The target is the alpha subunit of NAD/NADP transhydrogenase from Bacillales, or possibly a single domain of it. The binding site combines a helical stretch rich in aromatic and acidic residues with neighboring strands and loops.

Target sequence: MKCIAVYTNSFELFSDIFEQVINTPLADNEEKVIEGITVSESGEVPQNYIDKMKTKTEVVVMKVKDSDITILQHRDVFEIFLPEKEKVVMS

Starting nanobody (VHH): QLQLVESGGGLVQAGGSMRLSCAASGTITRGSFGWHRQAPGKQRELVALIAGSIQKTDDSVKGRFTISRDNTKNTVYLQMNSLKVEDTAVYYCAAKLSRDVDEDYWGQGTQVTVSS

The two are predicted to dock like this:
């Protein structure tokens, strides 16, 4: 899964950035500032790491309605784990 | 500008269920909306938040309380199940709009009393 880190402890700023990031994906290893918040794509993360993090008490797991997207928050970072998308080649 | 009005509180037996409603005077499709509670002698604490498609629930009520919203009614709900005496508190609806980052909107609160 691709991981996008959003460096904030504000749920409200995160939710606005989430909408932007989902609609305009970061390039591989890209880092940029959105609304004053650092946002970075940190490459592939294995599913077993995500599953282990979900069991930790300091990690808040968030739900996204009608989606397979997992969001984990701990300390001052929100991590978005995007499921692999099948590429469609248009000719 | 934004006004929030809670309803649905009252007295309920332990193990019972209750649904709180928070009617907003304006559009709630942006920002975060949620529920806080304050028990006697305690600090106000977050119960649940919703923003866009993202939902966050405090661990103390996880699995028992569910936040949801109906944009057609500009209303946010808190479904409370398996209620415990410890859930007794004044429940407040709150909103924070991202454009007004340092400005929070609060309802007047509704009393929830759980009796054994």
């Amino acid at each position: 899964m691709k991981c996008i880190a959003v460096y904030t402890n504000s749920f409200e700023l995160f939710s606005d950035i989430f909408e932007q990031v989902i609609n305009t994906p970061l390039a591989d290893n890209e880092e940029k500032v959105i609304e004053g918040i650092t946002v970075s794509e940190s490459g592939e993360v294995p599913q077993n790491y995500i599953d282990k993090m979900k069991t930790k008490t300091e990690v808040v797991v968030m739900k996204v309605k009608d989606s397979d997207i997992t969001i984990l928050q701990h300390r001052d970072v929100f991590e978005i784990f995007l499921p692999e998308k099948e590429k469609v080649v248009m000719s | 500008q934004l006004q929030l009005v809670e309803s649905g509180g009252g007295l309920v037996q332990a193990g019972g269920s209750m649904r709180l409603s928070c009617a907003a005077s304006g559009t709630i499709t942006r920002g975060s909306f949620g529920w806080h509670r304050q028990a006697p002698g305690k600090q106000r604490e977050l119960v649940a938040l919703i923003a866009g498609s993202i939902q966050k629930t405090d661990d103390s009520v996880k699995g028992r309380f569910t936040i949801s919203r109906d944009n057609t009614k500009n209303t946010v709900y808190l479904q409370m199940n398996s209620l415990k005496v410890e859930d007794t508190a004044v429940y407040y609806c709150a909103a924070k709009l991202s454009r007004d980052v340092d400005e929070d909107y609060w309802g007047q609160g509704t009393q929830v009393t759980v009796s054994s």

Residues are numbered sequentially along each chain, not by an antibody scheme. Every structure and every effect on binding described here comes from computation rather than experiment.

At the start, the binder's CDR2 lies against the target's Phe11 and the segment from Val60 to Lys65, while CDR1 and CDR3 meet the acidic patch of Glu12 and Asp16. Each mutant is made from and compared with the template, meaning the best design so far.

## Mutant 1: S53I

S53I leaves predicted binding unchanged. Ser53 in CDR2 forms a backbone-to-backbone hydrogen bond with target Lys65. Isoleucine keeps that bond and also touches target Phe18 and Val64, but the extra nonpolar contact brings no evident gain. The starting design remains the template.

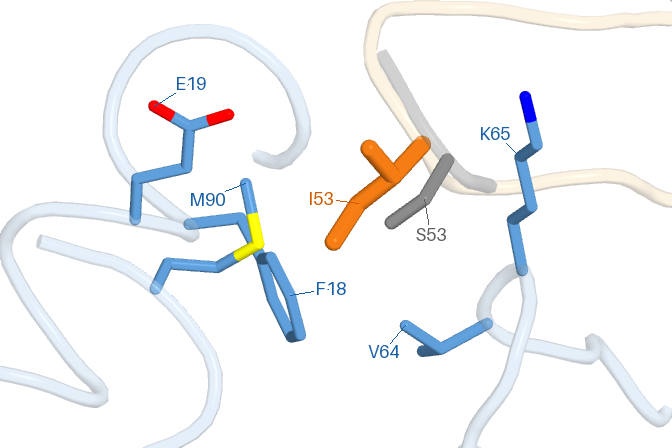
S53I, with the old side chain in gray, the new one in orange, and target residues including Phe18, Val64 and Lys65 in blue. Here and below, any dashes link polar atoms that lie close in one sampled model; a bond that most other predictions lack is treated as absent in the text.

## Mutant 2: S32K

S32K is predicted to be harmful. Ser32 in CDR1 rests against target Phe11 and Glu12 and hydrogen-bonds to the latter. The mutant cannot be placed reliably, but lysine is probably too long for this spot, even though its charge complements the glutamate.

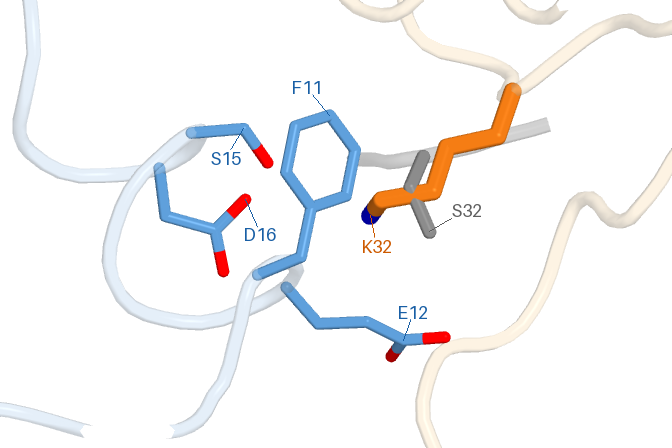
S32K beside target Phe11, Glu12, Ser15 and Asp16.

## Mutant 3: K56T

K56T is predicted to be harmless, though no improvement. Lys56 in CDR2 lies against target Phe11, Val60 and Met62 and hydrogen-bonds to Gln73. Threonine retains the Met62 contact and bonds instead to the backbone of target Val61, which may offset the losses. The template keeps lysine.

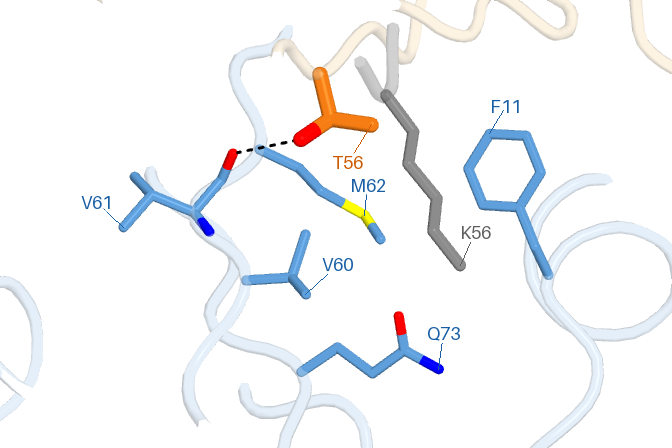
K56T with target Phe11, Val60, Val61, Met62 and Gln73.

## Mutant 4: K96Q

With K96Q, predicted affinity falls. Lys96 in CDR3 touches target Glu12, and the contacts of its replacement are uncertain. Although the lysine makes no salt bridge, its positive charge may be useful beside this acidic residue.

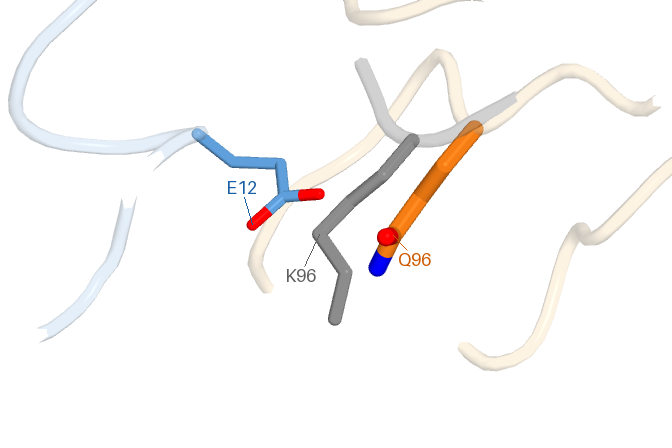
K96Q next to target Glu12.

## Mutant 5: R30N

R30N is expected to reduce affinity. Arg30 in CDR1 forms a salt bridge with target Asp16. No dependable model of the mutant complex emerges, but the shorter, neutral asparagine could not supply that charge pair.

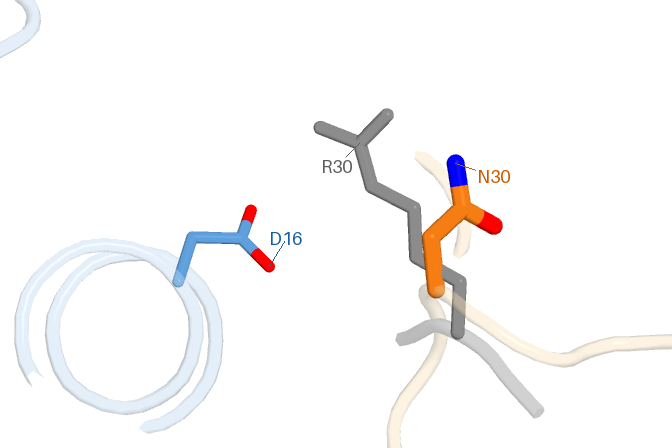
R30N overlaid on the template's pose, near target Asp16.

## Mutant 6: I54N

The I54N mutant is predicted to bind more weakly. Ile54 in CDR2 sits in a largely hydrophobic pocket formed by target Phe11, Phe14, Ser15, Phe18, Met62 and Ile71. Where asparagine would settle is unclear, but its polar amide is likely a poor match for this lining.

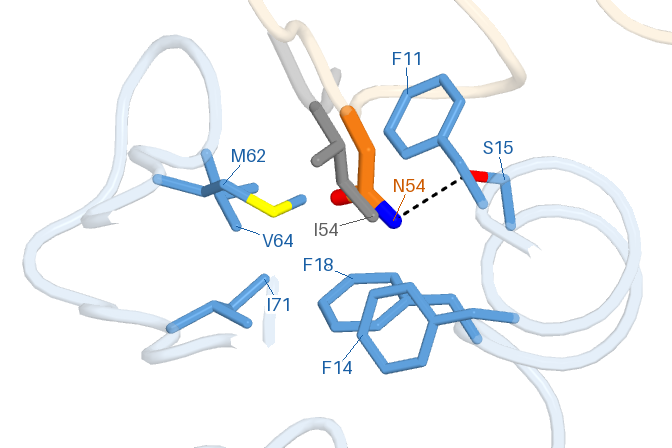
I54N among target Phe11, Phe14, Phe18, Met62 and Ile71.

## Mutant 7: S53F

Predicted binding is reduced by S53F. Serine contributes only its backbone bond to target Lys65, and the mutant's placement is too uncertain to show whether that survives. Since isoleucine is tolerated, the difficulty may lie in the rigid, bulky ring.

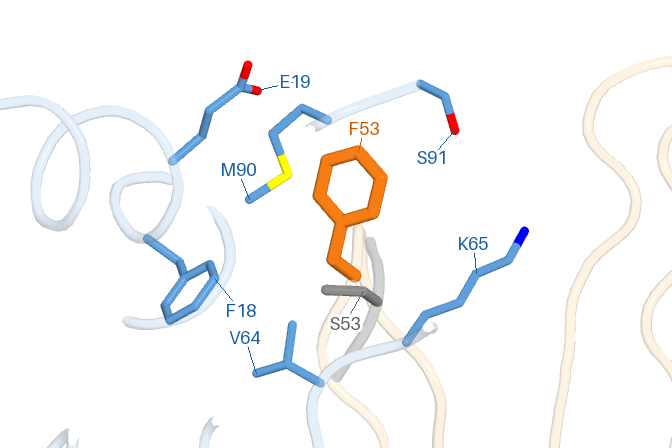
S53F near target Phe18, Glu19, Val64 and Lys65.

## Mutant 8: S53R

S53R is expected to enhance affinity greatly. Arginine preserves serine's backbone bond with target Lys65 and adds a second hydrogen bond to that residue's backbone. It also lies against target Val64 and forms a salt bridge with Glu19. A long, flexible side chain with a positive tip seems well suited to linking the strand and helix sides of the site. This mutant becomes the template.

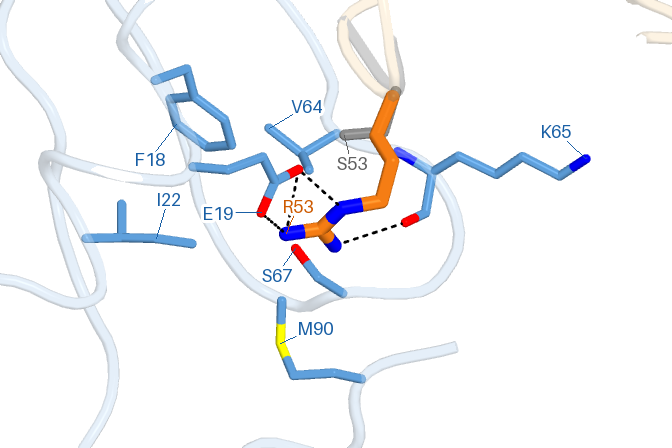
S53R with target Phe18, Glu19, Val64 and Lys65.

## Mutant 9: I54Y

Predicted affinity falls sharply with I54Y. The isoleucine fits among the target's three phenylalanines, Met62 and Ile71, whereas the tyrosine mutant has no trustworthy bound arrangement. The pocket probably cannot accept a large ring with a polar hydroxyl.

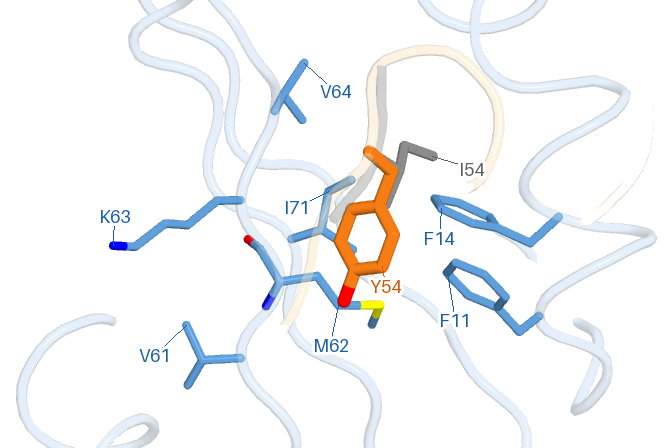
I54Y superimposed on the template's pose, with target Phe11, Phe14, Met62 and Ile71.

## Mutant 10: R53G

R53G is predicted to be very harmful. Glycine has no side chain to replace arginine's contacts with target Glu19 and Val64. Its flexibility might also loosen CDR2, although the modelled complex is too uncertain to show this.

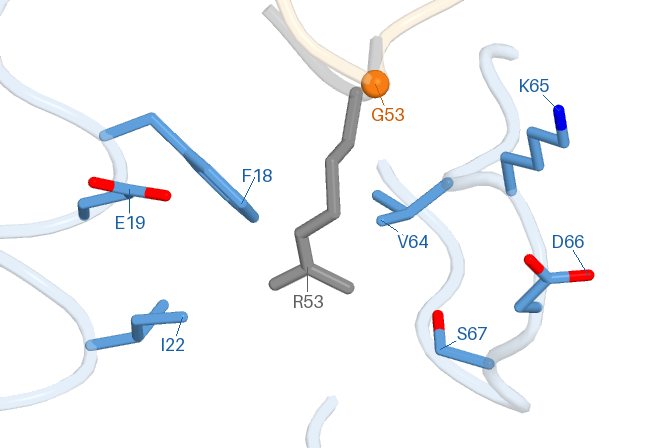
R53G alongside target Glu19, Val64 and Lys65.

## Mutant 11: K96W

The K96W mutant is predicted to bind much more weakly. Lysine's contact with target Glu12 gives way to an unresolved arrangement. Like glutamine, tryptophan removes a positive charge near the acid, and its bulk may be a further burden.

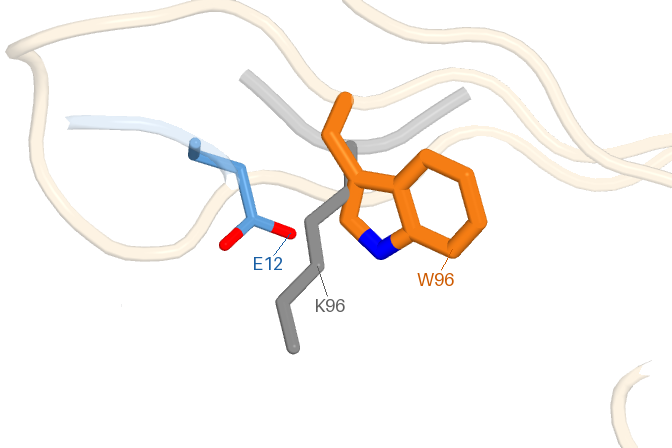
K96W beside target Glu12.

## Mutant 12: R53Y

R53Y strongly reduces predicted binding. Tyrosine cannot reproduce arginine's salt bridge with target Glu19, and its own contacts cannot be assigned with confidence. Together with S53F, this suggests that aromatic rings fit the position poorly.

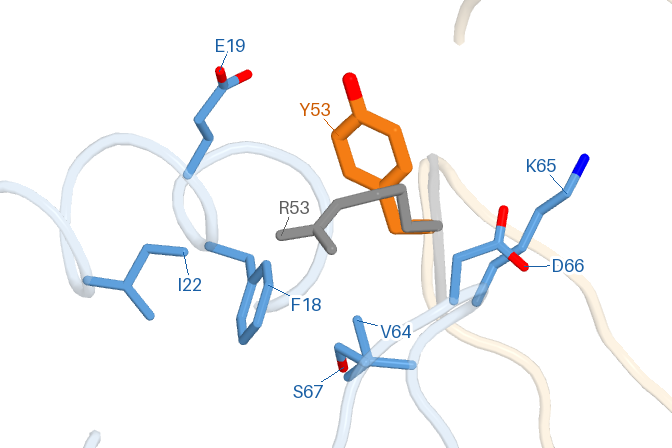
R53Y near target Phe18, Glu19, Val64 and Lys65.

## Mutant 13: Q55S

Q55S is predicted to be helpful. Glutamine and serine make the same backbone-to-backbone hydrogen bond from CDR2 to target Lys63, so the local contacts do not explain the gain. Elsewhere, Arg99 in CDR3 acquires salt bridges with target Asp16 and Glu35, perhaps because the smaller residue lets the binder settle differently. Q55S joins S53R in the template.

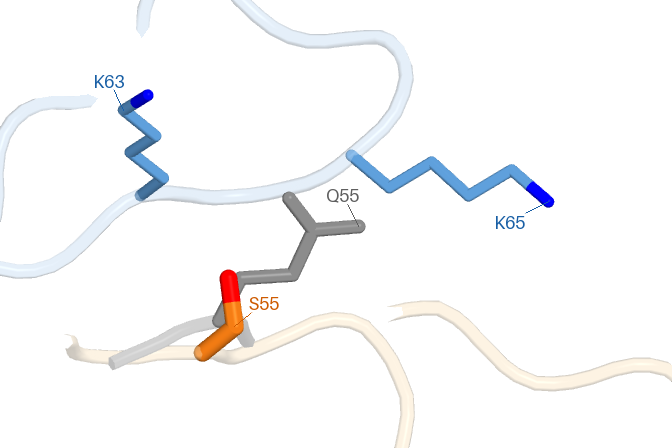
Q55S with target Lys63 and Lys65.

## Mutant 14: R53Q

R53Q lowers predicted affinity. Glutamine keeps the backbone pairing with target Lys65 but loses the second bond there, the Val64 contact and the Glu19 salt bridge. A new hydrogen bond from the backbone of binder Ala51 to target Ser15 apparently cannot compensate. Polarity alone seems no substitute for arginine's reach and charge.

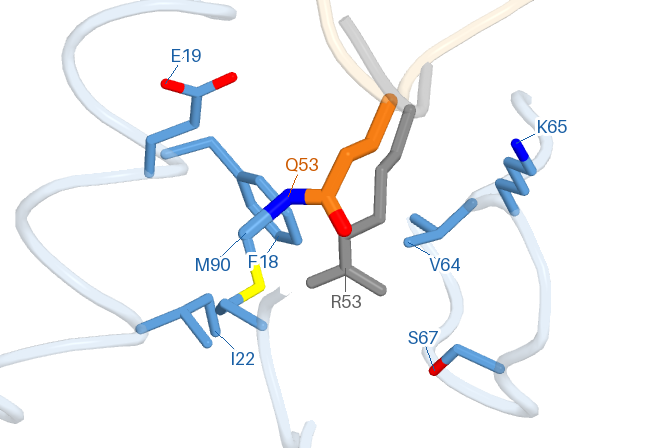
R53Q next to target Glu19, Val64 and Lys65.

## Mutant 15: I54M

I54M is expected to reduce affinity. Methionine touches the same pocket residues as isoleucine except for target Met62. Binder Arg99 also loses its salt bridge to target Asp16, while binder Lys56 gains a hydrogen bond to target Gln73. Isoleucine's compact, branched shape probably matters in addition to its hydrophobicity.

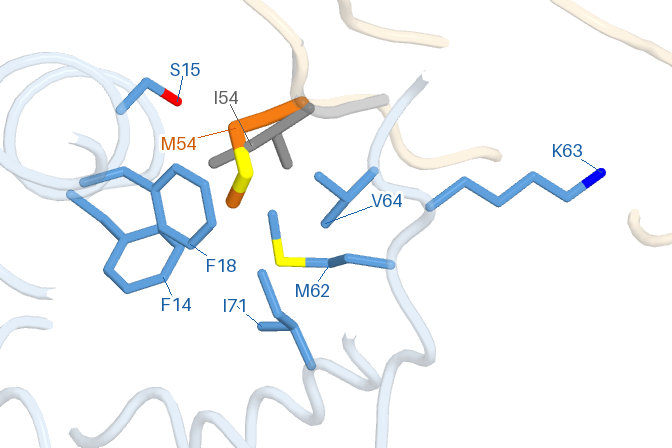
I54M among target Phe14, Ser15, Phe18, Met62 and Ile71.

## Mutant 16: F33M

The F33M mutant is predicted to bind more tightly. Neither side chain at this CDR1 position makes a lasting contact with the target, but the backbone of nearby binder Gly31 gains a hydrogen bond to target Asp16. The effect is probably indirect, with methionine allowing the loop to adjust. The mutation is kept.

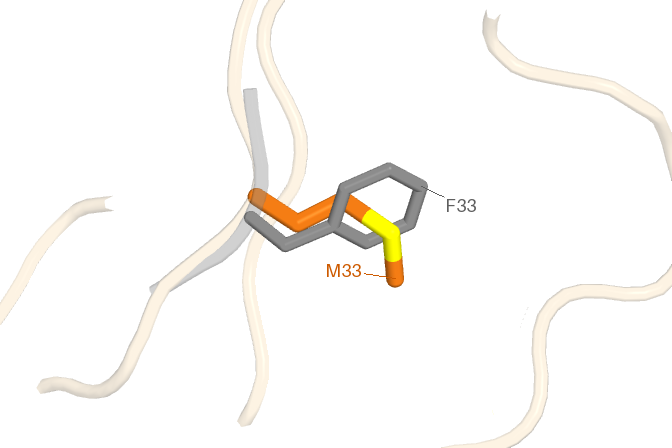
F33M, with no target residue close enough to be drawn.

## The resulting design

The best design overall carries F33M, S53R and Q55S. It is predicted to bind far more tightly than the start, and its interface is modelled with confidence.

Final sequence: QLQLVESGGGLVQAGGSMRLSCAASGTITRGSMGWHRQAPGKQRELVALIAGRISKTDDSVKGRFTISRDNTKNTVYLQMNSLKVEDTAVYYCAAKLSRDVDEDYWGQGTQVTVSS

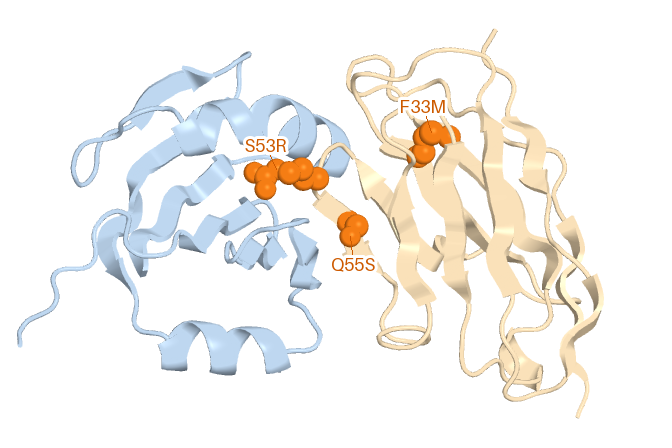
The whole final complex, with the target in pale blue, the binder in pale orange, and the side chains changed by F33M, S53R and Q55S as orange spheres.

## What this target wants

The predictions favor a snug hydrophobic anchor flanked by positive charges. Binder Ile54 is that anchor, and polar, aromatic and unbranched replacements all fare worse in the target's phenylalanine-lined pocket. Beside it, arginine is the preferred residue at position 53, reaching target Glu19 while the CDR2 backbone pairs with target Lys63 and Lys65.

Around the anchor, the models favor basic residues facing the target's acids. In the final complex, binder Arg30 pairs with Asp16 and Glu35, binder Arg99 pairs with Glu35, and binder Lys96 rests against Glu12. Within the binder, serine is preferred to the longer residues compared at positions 32 and 55, methionine at 33 appears to help indirectly, and position 56 accepts lysine or threonine. The predictions argue against removing the charge at 30, 53 or 96, placing lysine at 32, and putting aromatic rings at 53, 54 or 96.